# A nanobody at the sheet edge of acylphosphatase

An isoleucine on an edge strand of bacterial acylphosphatase, the target, offers a binder both a greasy side chain and a backbone to pair with. A helix runs alongside it. None of the nanobodies here has been made or assayed, so all structures and binding effects are predictions.

Target sequence: MKHFNITITGKVQGVFFRKYTLEQAIQLGVKGFVRNEPNGNVYCEVEGEGLELQQFIEWCQKGSPMSDVAKVEIVEGVFRGFTHFTIQR

Starting nanobody: QVQLQESGGGLVQPGGSLRLSCAASGFTFSSYSMSWVRQAPGEGREWVSDISDNGVMTFYADSVKGRFTIARDNVKNTLYLLMDSLKSDDTAVYYCARNRDFQPGSLEVIDHWGQGTQVTVSS

Folding the sequences together gives this model.
Amino acid sequence: MKHFNITITGKVQGVFFRKYTLEQAIQLGVKGFVRNEPNGNVYCEVEGEGLELQQFIEWCQKGSPMSDVAKVEIVEGVFRGFTHFTIQR
Amino acid sequence: QVQLQESGGGLVQPGGSLRLSCAASGFTFSSYSMSWVRQAPGEGREWVSDISDNGVMTFYADSVKGRFTIARDNVKNTLYLLMDSLKSDDTAVYYCARNRDFQPGSLEVIDHWGQGTQVTVSS
């Protein structure tokens, strides 16, 4: 189990990014949250097993259908033990 | 035939900045994710940062977040590590490394290493 803090930059707000992120998280069985940031970024924290977590991160590079992801910056973090994946404000 | 040559290390005061470069040859640089790894005196190797083959995804160890920036130039076949706000704990030999697979934070996927460049942060 690993924990990643993910900052996603680009055309990523107002494009259903968080909704698609939640759907991917449920499909892959990863836990955490996703939110919009005031600066226009999307911020996510995610916890999961190796393969599922890697697939989730690769999805973040693609993003939602209407998005245009320019960068995905990931910082390794301390495991928190999230039990669900949620959309946060 | 794969060659990775680091440069840009040196002696710097705490709070200072350095830019490390790694010149790559003997392979298609743009097809590989790359890493920076460091080794302090008497210590094991510590993963520092990864970058995806196209540069879109970057990963950082918690110990360097907000201070170091990994970048690549796929036209010049060069990997960079921009180091700001340096501390004495950053003193180490820094290695450029090529990953055979993209597994962030893993030293196990590294298939080629550079010779290393020394960074010394005087206290």

Numbering is sequential along each chain and follows no antibody scheme. At the start, binder V56 and T58 in the CDR2 loop and Y60 in the framework form backbone hydrogen bonds with target V72, I74 and E76. The CDR3 loop reaches the helix at target Q54.

Every swap is in the binder. Each mutant is compared with the reference, the best design so far, and its swaps carry forward only if it becomes the new reference.

## CDR2 side chains between strand and helix

Q: Binder V56 rests against target Q61 and K71, and binder F59 against target I57 and I74. Is binding gained or reduced with V to S at position 56 and F to Q at position 59?

A: Greatly reduced, by prediction. No reliable complex emerges. Losing two hydrophobic side chains is a plausible cause, though their effects cannot be separated.

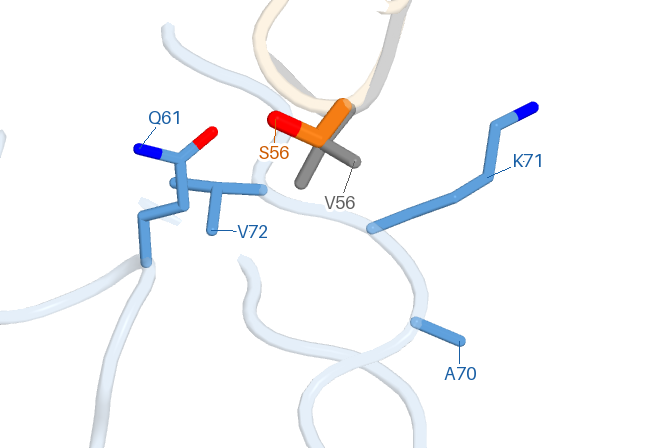
V to S at position 56, overlaid on the reference pose, with the old side chain gray, the new one orange and target Q61, K71 and V72 blue. Dashes in these pictures mark polar contacts in a single prediction; only those that persist from model to model count as bonds in the text.

Q: Binder M57 touches target I57, Q61 and V72, close to where binder F59 meets target I74. Does M to Y at position 57, with F to V at position 59, favour binding or disfavour it?

A: Strongly disfavours it, as modelled. The binder has no convincing placement. Tyrosine may crowd one spot while valine underfills the other.

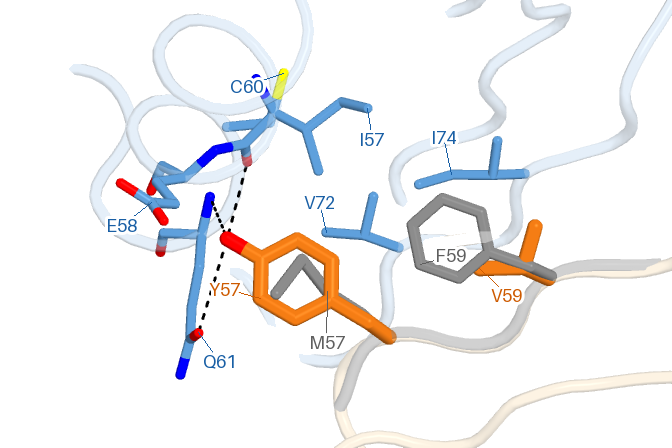
M to Y at position 57 and F to V at position 59, near target I57, Q61, V72 and I74.

Q: Verdict on V to E at position 56 alone, replacing the valine beside target Q61 and K71?

A: Highly detrimental to predicted binding, with no dependable pose. Despite the nearby lysine, this spot seems to prefer compact hydrophobic contact to a charge.

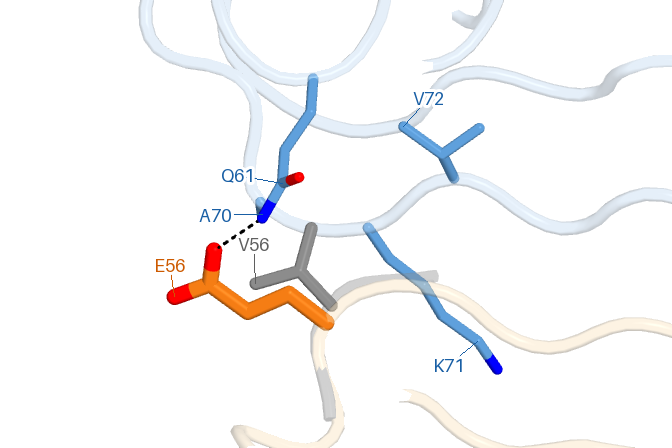
V to E at position 56, near target Q61, K71 and V72.

## Both loops beside the helix

Q: Binder P104 in CDR3 only grazes target K2. Does P to N at position 104 hurt or help binding?

A: It is predicted to hurt badly, leaving the docking uncertain. So faint a contact does not explain this, but proline's rigid ring may hold the loop in shape.

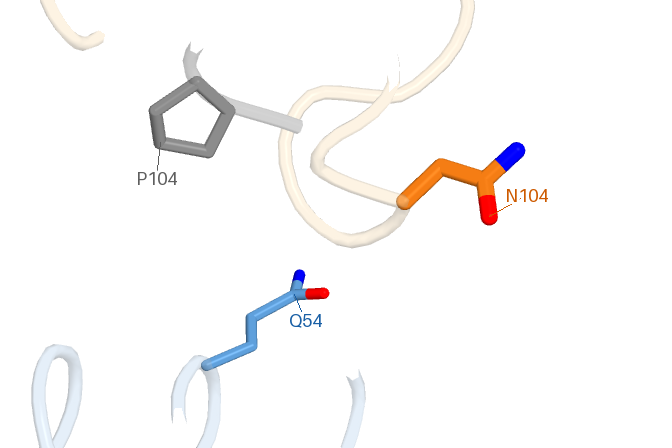
P to N at position 104, overlaid on the reference pose near target Q54.

Q: Is binding gained or reduced with M to I at position 57, where methionine meets target I57, Q61 and V72?

A: Gained, by prediction, and this mutant becomes the reference. Isoleucine keeps target I57 and Q61 but loses V72, while binder F59 trades target I57 for F4 and E76. A stiffer, branched side chain may settle here more readily than flexible methionine.

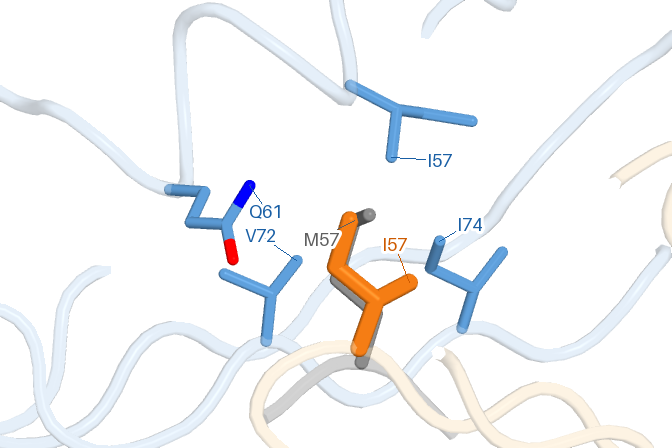
M to I at position 57, among target I57, Q61, V72 and I74.

## The paired strands and the CDR2 turn

Q: Binder G55 has no lasting contact, and T58 bonds to target V72 and I74 through its backbone. Does G to Q at position 55, with T to A at position 58, favour binding or disfavour it?

A: Neither, it seems from the prediction, so the reference stands. Glutamine brushes target K71, and alanine keeps the backbone bonds, which apparently do not need threonine's side chain.

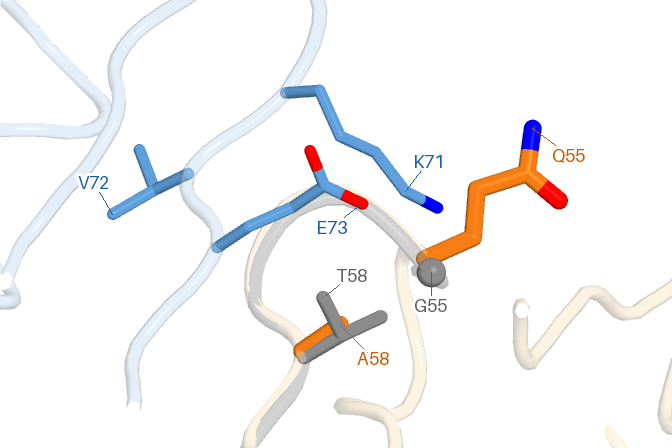
G to Q at position 55 and T to A at position 58, beside target K71, V72 and E73.

Q: Binder N54 hydrogen-bonds to target Q61, and binder T58 pairs with the target strand. Verdict on N to T at position 54 with T to W at position 58?

A: Severely detrimental, as computed. No trustworthy arrangement appears. Bulky tryptophan could obstruct strand pairing, but either swap may be responsible.

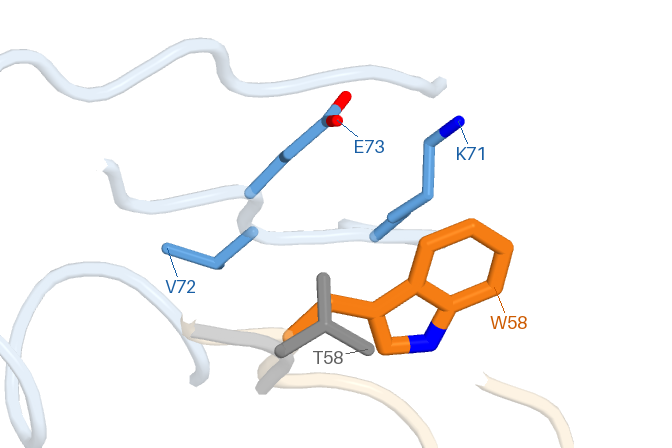
T to W at position 58, beside target K71, V72 and E73.

Q: Binder I57 sits against target I57 and Q61. Does I to L at position 57 hurt or help?

A: It hurts predicted binding. Leucine keeps those contacts and adds target V72, but hydrogen bonds from binder N54 to target Q61 and from binder F102 to target Q54 disappear. Where the side chain branches probably affects how the binder seats.

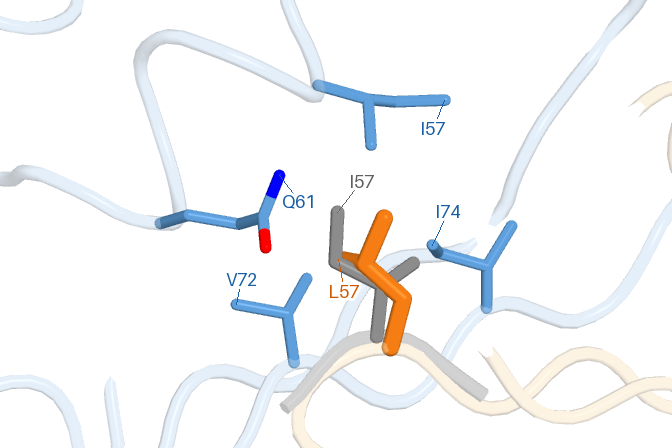
I to L at position 57, among target I57, Q61, V72 and I74.

Q: Binder V56 and T58 pair with the strand, while F59 covers target F4, I74 and E76. Is binding gained or reduced with V to D at position 56, T to S at position 58 and F to N at position 59?

A: Sharply reduced in the model, which finds no settled complex. Small polar residues likely sacrifice both hydrophobic contact and the tendency to form a strand.

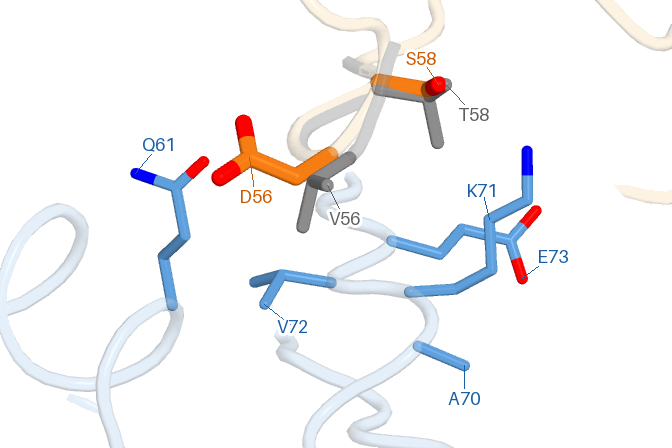
V to D at position 56 and T to S at position 58, overlaid on the reference pose near target Q61, K71, V72 and E73.

## The helix and its hydrophobic flank

Q: Binder Q103 in CDR3 makes no consistent contact. Does Q to F at position 103 favour binding or disfavour it?

A: Neither, as predicted binding is about the same, and the reference stays. The ring reaches target G50 and Q54, so added contact alone evidently guarantees no gain.

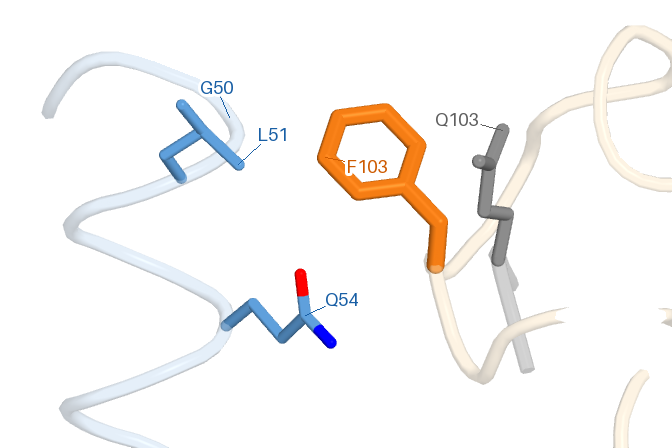
Q to F at position 103, near target G50, L51 and Q54.

Q: Binder N54 bonds to target Q61, binder G55 lies free, and binder F59 touches target F4, I74 and E76. Verdict on N to D at position 54, G to N at position 55 and F to R at position 59?

A: Very detrimental, by prediction, with no credible binding mode. Arginine's charge may suit the largely hydrophobic patch poorly, although no swap is isolated.

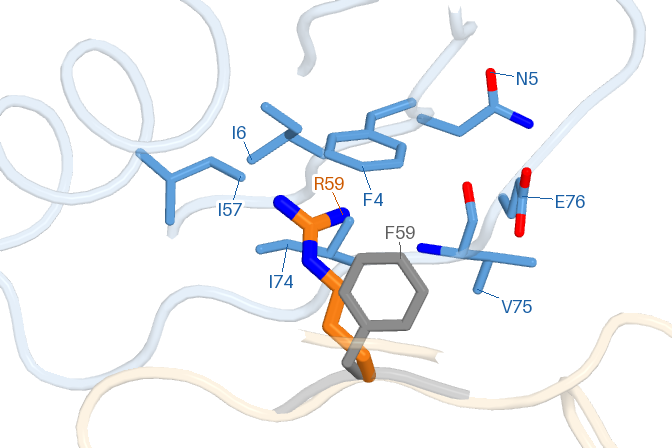
F to R at position 59, overlaid on the reference pose near target F4, I57, I74 and E76.

Q: Does I to A at position 57, replacing the side chain against target I57 and Q61, hurt or help?

A: It hurts modelled binding. Alanine reaches only target Q61, binder N54 loses its hydrogen bond, and binder F59 exchanges target F4 and E76 for I57. A methyl group is probably too small for this space.

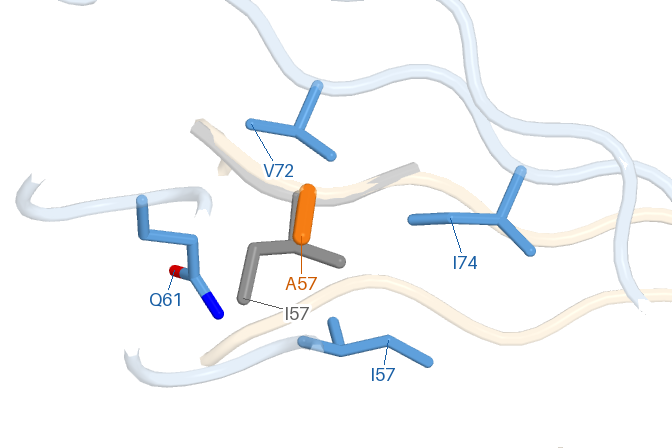
I to A at position 57, among target I57, Q61, V72 and I74.

## Both faces of the strand

Q: Binder T58 meets target V72 and I74 only through its backbone. Is binding gained or reduced with T to L at position 58?

A: Gained, as computed, making this mutant the reference. Leucine preserves the pairing and takes over contact with target E73 from binder Y60, while the backbone of binder G55 bonds to target K71. Covering the carbon stem of the glutamate may supply the benefit.

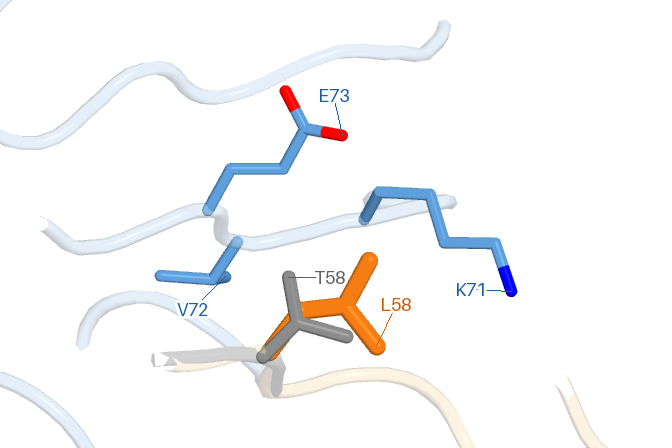
T to L at position 58, beside target K71, V72 and E73.

Q: Binder S52 lacks a regular partner, L58 leans on target E73, and binder F59 now touches target F4, I57 and I74. Do S to V at position 52, L to T at position 58 and F to L at position 59 favour binding or disfavour it?

A: They favour it in the prediction, and all three enter the reference. Valine skims target Q61, threonine keeps only the backbone bonds, and leucine touches target I74. Binder I57 gains target V72, and binder Y60 gains contact with target E73 and a backbone bond to E76. The strands may fit together more closely, but no single swap can take the credit.

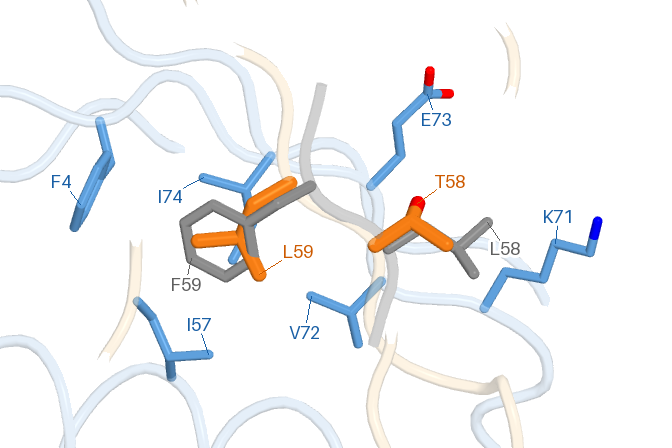
L to T at position 58 and F to L at position 59, near target F4, I57, E73 and I74.

## Along the length of the helix

Q: Binder V56 and I57 both touch target Q61 and V72, while binder F102 contacts target Q54, I57 and E58. Verdict on V to H at position 56, I to S at position 57 and F to Y at position 102?

A: Heavily detrimental to expected binding, and the binder cannot be placed with confidence. Polarity at positions 56 and 57 is a likely cause, while the effect of tyrosine remains unknown.

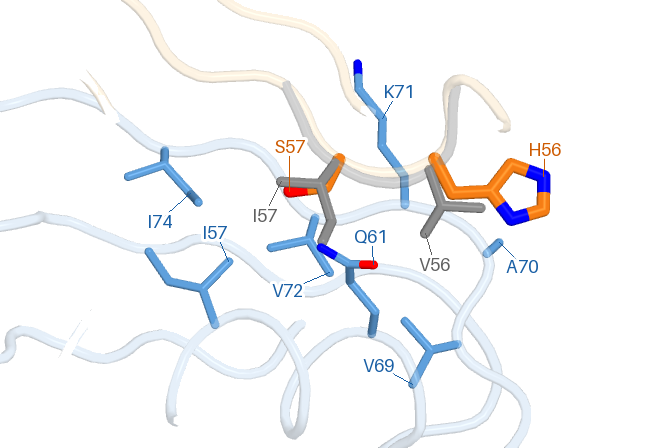
V to H at position 56 and I to S at position 57, near target I57, Q61, K71 and V72.

Q: Binder N54 bonds to target Q61, and binder Q103 now lightly touches target Q54. Do N to Q at position 54 and Q to F at position 103 hurt or help?

A: They help predicted binding, and the mutant becomes the reference. Binder Q54 holds no stable contact, while F103 covers target G50, L51 and Q54. Reaching that leucine may matter. However, the same phenylalanine swap is neutral in the earlier mutant, so the gain may depend on position 54 or the reshaped CDR2.

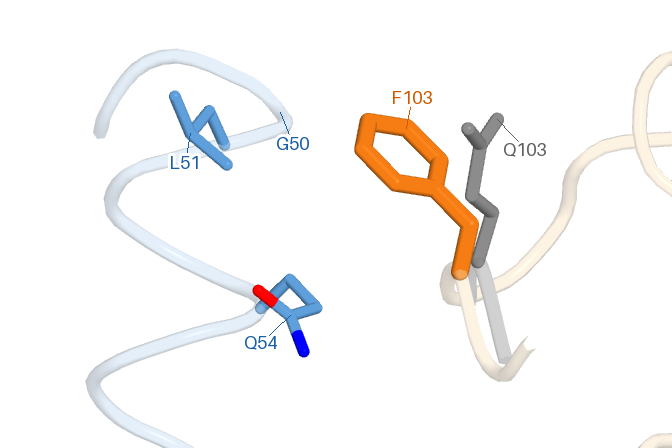
Q to F at position 103, beside target G50, L51 and Q54.

## The whole interface

This last reference is the best design overall, with a confidently modelled interface and far better predicted binding than the start. It differs from the start by V52, Q54, I57, L59 and F103.

Final nanobody: QVQLQESGGGLVQPGGSLRLSCAASGFTFSSYSMSWVRQAPGEGREWVSDIVDQGVITLYADSVKGRFTIARDNVKNTLYLLMDSLKSDDTAVYYCARNRDFFPGSLEVIDHWGQGTQVTVSS

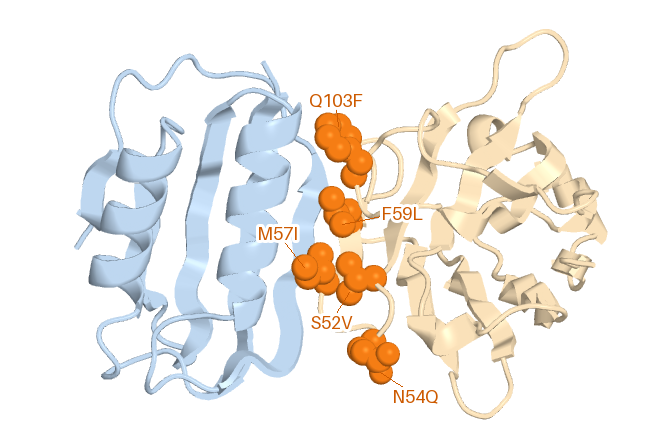
The final complex, with the target pale blue, the binder pale orange and side chains that differ from the start as orange spheres.

The predictions favour a binder that pairs its backbone at positions 56, 58 and 60 with target V72, I74 and E76, then surrounds that pairing with hydrophobic side chains. Valine suits position 56, and isoleucine outperforms methionine, leucine and alanine at 57. Leucine or phenylalanine at 59 covers target I74. Position 58 is more permissive, accepting threonine, alanine or leucine.

Along the helix, the favoured design carries F102, F103 and P104, while the hydrogen bond from binder position 54 appears dispensable. The predictions argue against glutamate at 56 and asparagine in place of proline at 104. Combined swaps also suggest avoiding polar residues at 56, 57 and 59, and large aromatic rings at 57 and 58.